Engineer: The target is methylated-DNA--[protein]-cysteine S-methyltransferase from an uncultured Duncaniella species.

Target sequence: MNDRYSETDEVNHIGKGSEPASSSCCDVESGGYSGVIEKAALQLDEYFNGTRRSFDIPLLFVGTEFQKRVWNELLTIPYATPLSYGELARRIGMPSAVRAVANANGANAISIFVPCHRIIGTDRSLTGYGGGLPAKRHLLDVEGIAYREQ

Starting minibinder: MKFSEFIKEFAEALKENAKSEEEAAEYLQVFVKMALFFASQGQKSEEEQRKAMEKIKKAFKKGNFEEAVKLIKEFLQ

Structure prediction before any mutation:
Amino acid sequence: MNDRYSETDEVNHIGKGSEPASSSCCDVESGGYSGVIEKAALQLDEYFNGTRRSFDIPLLFVGTEFQKRVWNELLTIPYATPLSYGELARRIGMPSAVRAVANANGANAISIFVPCHRIIGTDRSLTGYGGGLPAKRHLLDVEGIAYREQ
Amino acid sequence: MKFSEFIKEFAEALKENAKSEEEAAEYLQVFVKMALFFASQGQKSEEEQRKAMEKIKKAFKKGNFEEAVKLIKEFLQ
């Protein structure tokens, strides 16, 4: 029973309906599914044109408890702020699990919104990305994060 | 096809087909992968992109959403 965290964050999407998200015509109860996709489309367009640096959409994670711990920690990483895999492992209280953390980072299915691209090598090398290295480079370029081309 | 046009058309098609929160979450995952591809100028030619989009849109219009998602995943791989 030495886990730093319990399995408390079963909820994989940011809460909705309890926040000041007013329930105008886009009531979460009746049209939340379509509203999420539409909101995501708007926010991605703004992100790629440089006017948005953070996202406000609900996310549902499907995966193991360990994967969810990694993905939820990724959500705390600010725009343009790279971390190493070792730093991510330390943040979730499992500093010896760097390879497992890297695997979970690469298994992230919700690219961009969950910023797995912000995890790069300590030497700023790009060691992998679920969407391929060209996509990772593009996201880093959008955010102005320096990385090694090699 | 412009990125903003793709985003609007794809989002519209997806929102008409989601029947549960889990299904909507899967659609968001597919949507993000396509958006990233178009934003990053993926490795496919404009002709390949257009042909794939025609097939995908046709599958959506016929209500064969599972086929559309399958086509998207194949296109991205």

All structures and binding effects here are computed rather than measured.

Tell me plainly, is F3->Q + L14->Y + L36->F + A39->L predicted to help or harm binding?

Analyst: Harm, greatly. Originally, binder F3 meets target F48, L14 meets target I37, and L36 and A39 lie near target A135 and H138. The variant has no reliable placement. Crowding or lost hydrophobic contact could be responsible, but no single edit can be blamed.

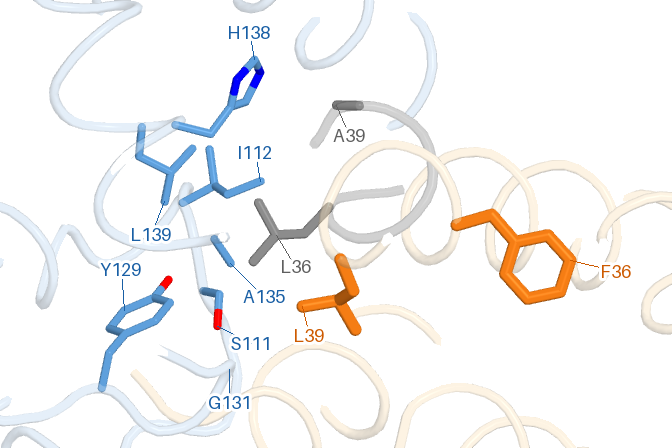
L36->F and A39->L are overlaid on the earlier pose near target I112, Y129 and H138, with old side chains gray, new ones orange and target residues blue. These views use one predicted model apiece and draw its polar contacts as dashes; the text follows the consensus of the predictions, so the two can differ.

Engineer: By your best estimate, does S20->W + A39->N strengthen, weaken or preserve binding?

Analyst: Weakens it sharply, by this estimate. Binder S20, in a loop, only grazes target Y33, while A39 rests against target F48 and makes a backbone hydrogen bond to H138. The variant's pose is uncertain. Both rounds enlarge A39, hinting at limited room, though neither isolates it.

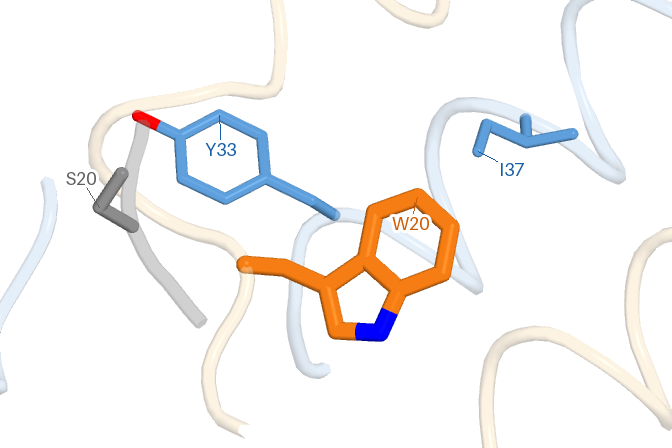
S20->W is shown with target Y33 and I37.

Engineer: What affinity change is expected for F31->K?

Analyst: A large decrease. F31, on the binder's second helix, covers target A40, A41 and L44. Lysine yields no dependable pose, probably because this nonpolar patch cannot compensate a buried charge.

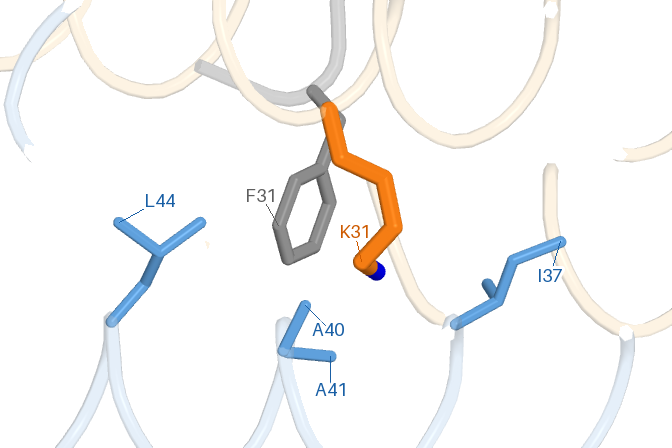
F31->K is shown with target A40, A41 and L44.

Engineer: Is F31->R predicted to help or harm?

Analyst: Harm, though less than lysine. Arginine also replaces the ring with a charged group, and again the binder's placement is unresolved. The same mismatch seems likely.

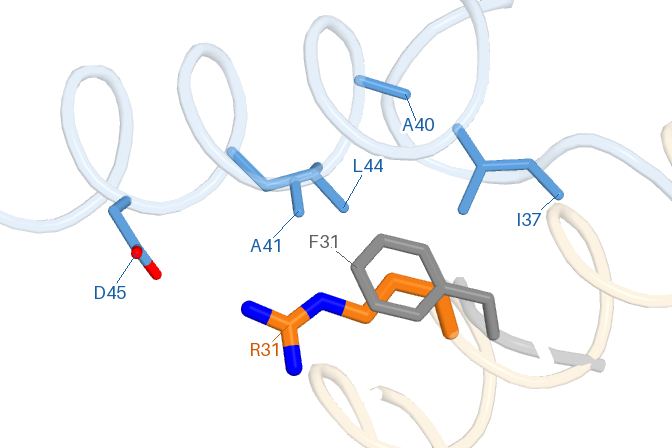
F31->R is shown with target A40, A41, L44 and D45.

Engineer: What's your estimate for F31->M?

Analyst: Stronger predicted binding, making this the running best. Methionine keeps the ring's three partners and adds target I37. Binder F3 gains target L44 and D45, and binder Y27 replaces L28 against I37. A flexible, uncharged chain may fit this patch better than a rigid ring.

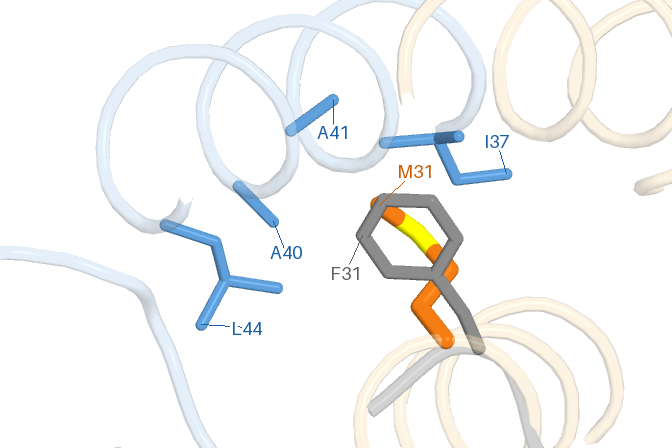
F31->M is shown with target I37, A40, A41 and L44.

Engineer: What affinity change is expected from L14->M + E21->Y?

Analyst: None to speak of, so neither is kept. Binder position 14 touches target I37 either way. Tyrosine at 21 retains target Y33 and adds C25, C26 and G32, but loses a backbone hydrogen bond to Y33. Binder Q29 also leaves target A109. Gains and losses may cancel.

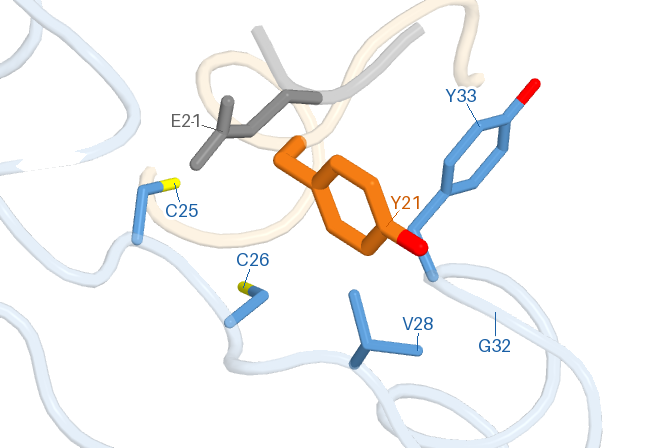
E21->Y is shown near target C25, C26 and Y33, with the old binder overlaid on the new pose.

Engineer: Does the model say L28->V + L36->N + F38->Y + K57->L helps or harms?

Analyst: Helps, greatly, and all four enter the running best. Binder L28 had only marginal contacts, whereas valine meets target F113. At 36, leucine's packing against target S111, I112, Y129 and A135 gives way to asparagine's hydrogen bonds with S111 and Y129 and contact with G131. Binder 38 newly engages target F48, while 57, on the third helix, makes no lasting contact. Pairing an amide with those polar groups plausibly helps, but the credit cannot be divided.

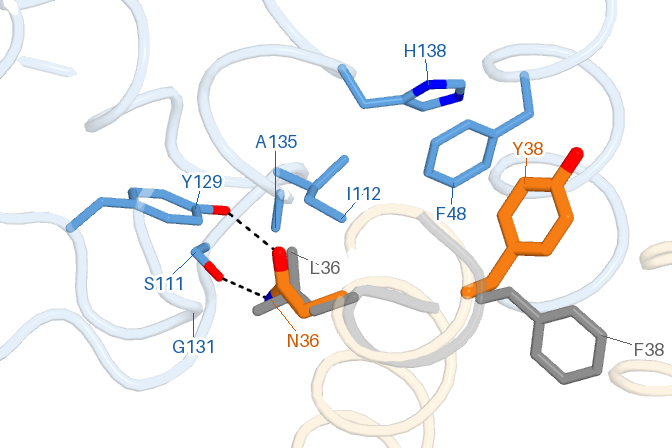
L36->N and F38->Y are shown with target F48, S111 and Y129.

Engineer: Would you estimate that V32->A strengthens, weakens or preserves binding?

Analyst: Weakens it, by this estimate. Binder V32 sits against a target loop at I110, S111 and F113. Alanine loses S111 and probably leaves the space underfilled.

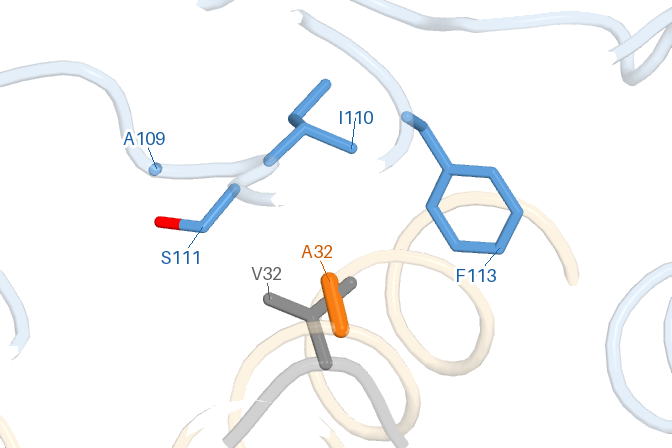
V32->A is shown with target I110, S111 and F113.

Engineer: What is the expected affinity change for Y27->K?

Analyst: A decrease. Both side chains reach target I37, but lysine may be a poorer hydrophobic partner than the ring. Binder E12 also comes near target E38, putting two negative charges together.

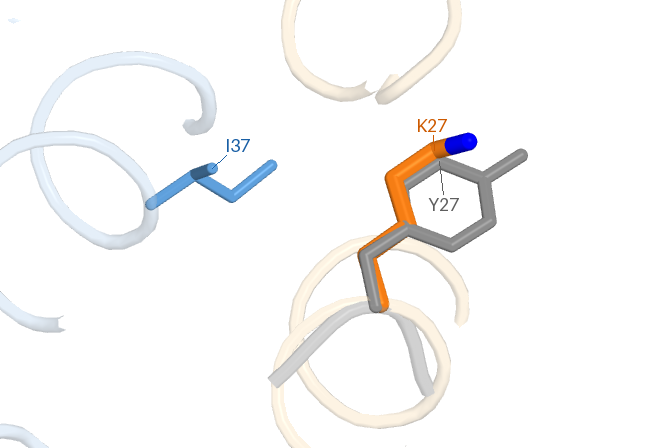
Y27->K is shown with target I37.

Engineer: Is S40->L predicted to help or harm?

Analyst: Harm, severely. Binder S40 touches target A135. Leucine adds P134, as does binder Q43, but binder A39 loses target F48. The extra bulk may nudge this end of the helix out of position.

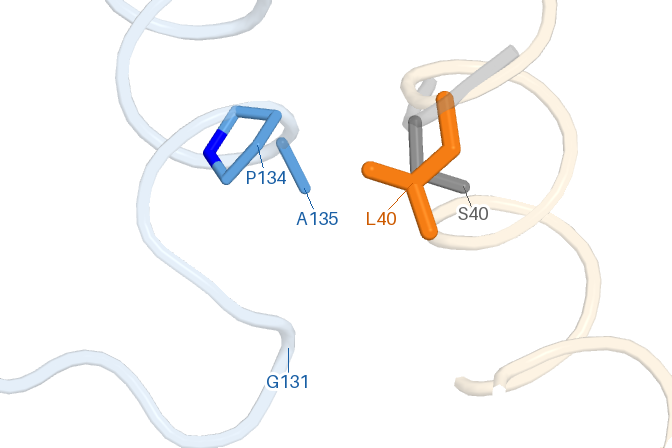
S40->L is shown with target G131, P134 and A135.

Engineer: What does A18->V do to binding, by your estimate?

Analyst: It is predicted to strengthen it, and joins the running best. In the binder's loop, alanine hardly reaches target Y33 and I37. Valine settles against both and S34, apparently filling a gap with its extra methyl groups.

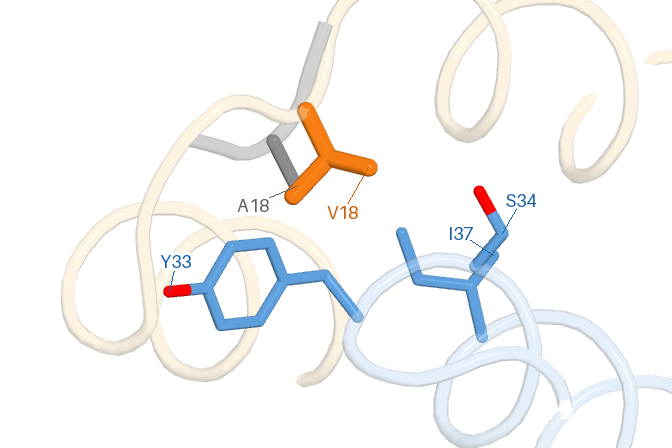
A18->V is shown with target Y33, S34 and I37.

Engineer: What affinity change do you expect for A25->Q?

Analyst: Essentially none, so alanine stays. Either residue contacts target L60, and the longer polar chain finds no new partner.

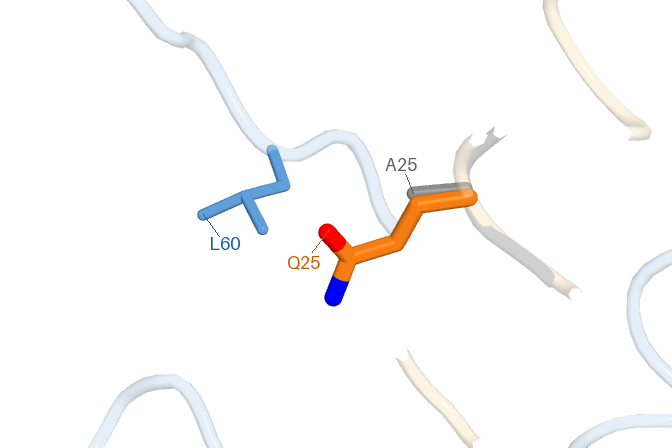
A25->Q is shown with target L60.

Engineer: Plainly, is A35->G predicted to help or harm?

Analyst: Harm. Binder A35 nestles against target L44 and F48, whereas glycine only brushes F48 and I112. Binder L14 also loses target I37. The missing methyl likely costs packing, and glycine may loosen the helix.

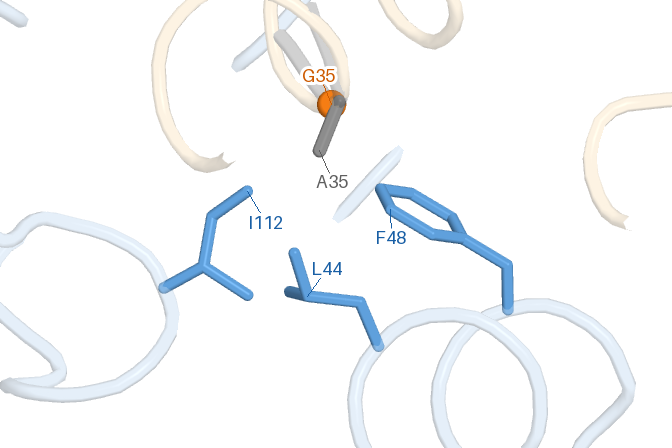
A35->G is shown with target L44, F48 and I112.

Engineer: What's your best estimate for A11->S + K15->A?

Analyst: Stronger modelled binding, so both join the running best. On the binder's first helix, position 11 still just skims target I37 and A41. Position 15 gives up its salt bridge with target E38, keeps S34 and I37, and gains a backbone hydrogen bond to S34. Binder S4 and Q43 gain hydrogen bonds to target D45 and D141 respectively, while binder I7, L14 and Y27 lose contacts. The binder may seat differently, but neither edit is isolated.

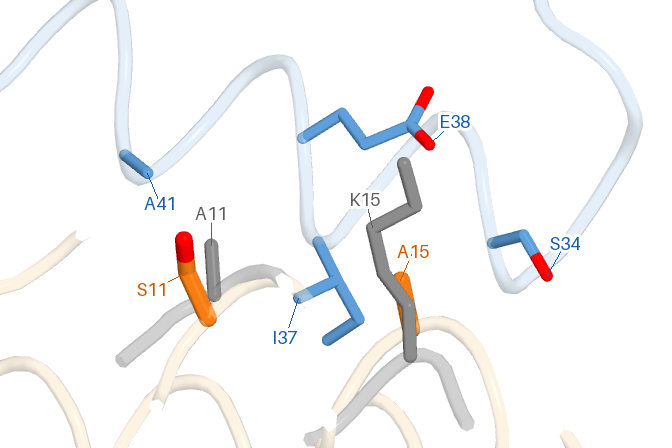
K15->A and A11->S are shown with target S34, I37, E38 and A41.

Engineer: What affinity change is expected from F3->N + A24->S + A25->G + A35->G?

Analyst: A steep decrease, with no trustworthy pose. Beforehand, binder F3 covers target L44, D45 and F48, A25 touches L60, A35 meets L44 and F48, and A24 makes little contact. A35->G was already unfavorable alone. Removing the ring and adding another helical glycine may compound that.

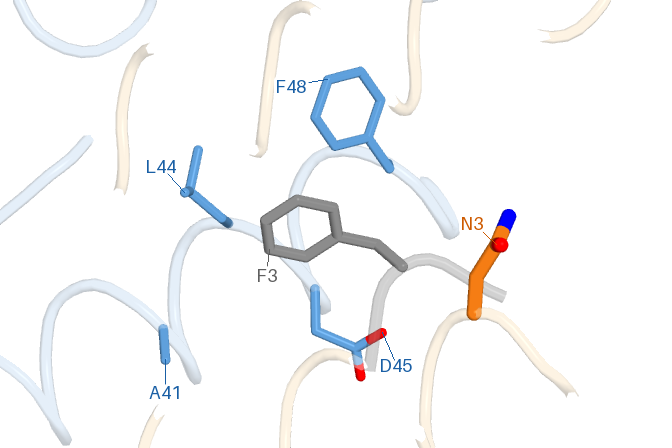
F3->N is shown with target L44, D45 and F48.

Engineer: Is Q43->D predicted to help or harm?

Analyst: Neither, really, so glutamine stays. This binder loop residue swaps a hydrogen bond with target D141 for a salt bridge with target R137, apparently an even trade.

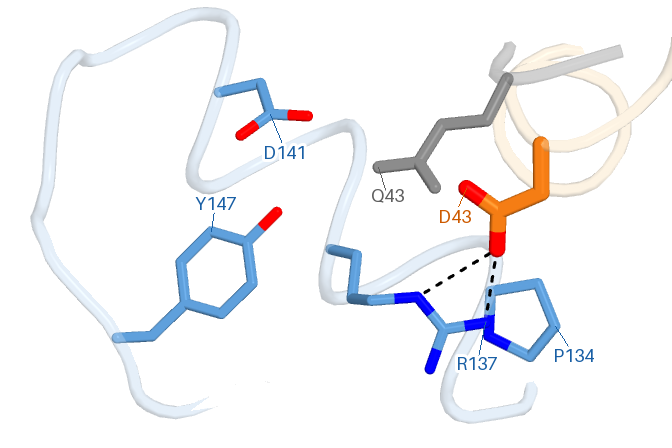
Q43->D is shown with target R137 and D141.

Engineer: Which design comes out best overall?

Analyst: The one carrying A11->S + K15->A + A18->V + L28->V + F31->M + L36->N + F38->Y + K57->L. It is predicted to bind far better than the start, with a confidently modelled interface.

Final sequence: MKFSEFIKEFSEALAENVKSEEEAAEYVQVMVKMANFYASQGQKSEEEQRKAMEKILKAFKKGNFEEAVKLIKEFLQ

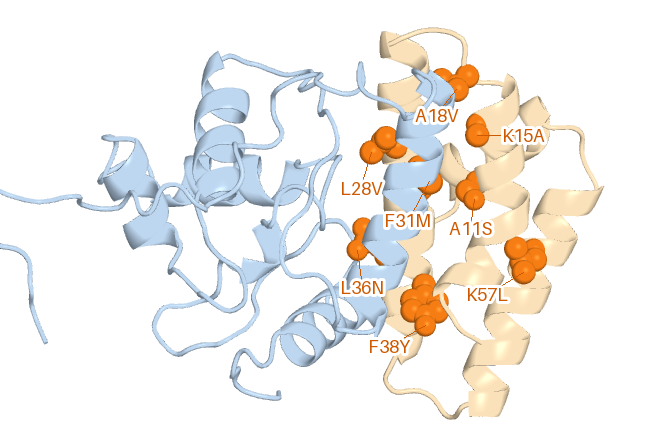
The final complex shows the target in pale blue, the binder in pale orange and side chains that differ from the start as orange spheres.

Engineer: What does this target want from a binder?

Analyst: The predictions favor close, mostly nonpolar packing along the target helices spanning Y33 to F48. On the binder, that means valine at 18, flexible methionine at 31 and alanine at 35, with aromatic rings at 3 and 38 against target F48. Binder valines at 28 and 32 meet target F113, and asparagine at 36 pairs with target S111 and Y129. Small residues appear to suit binder 15, 39 and 40. The evidence for 3, 15, 28, 36, 38 and 39 comes only from combined edits. Binder 25 tolerates glutamine, and 43 accepts either polar residue tried.

The predictions argue against positive charge at binder 27 or 31, shrinking 32 or 35, and a bulky leucine at 40.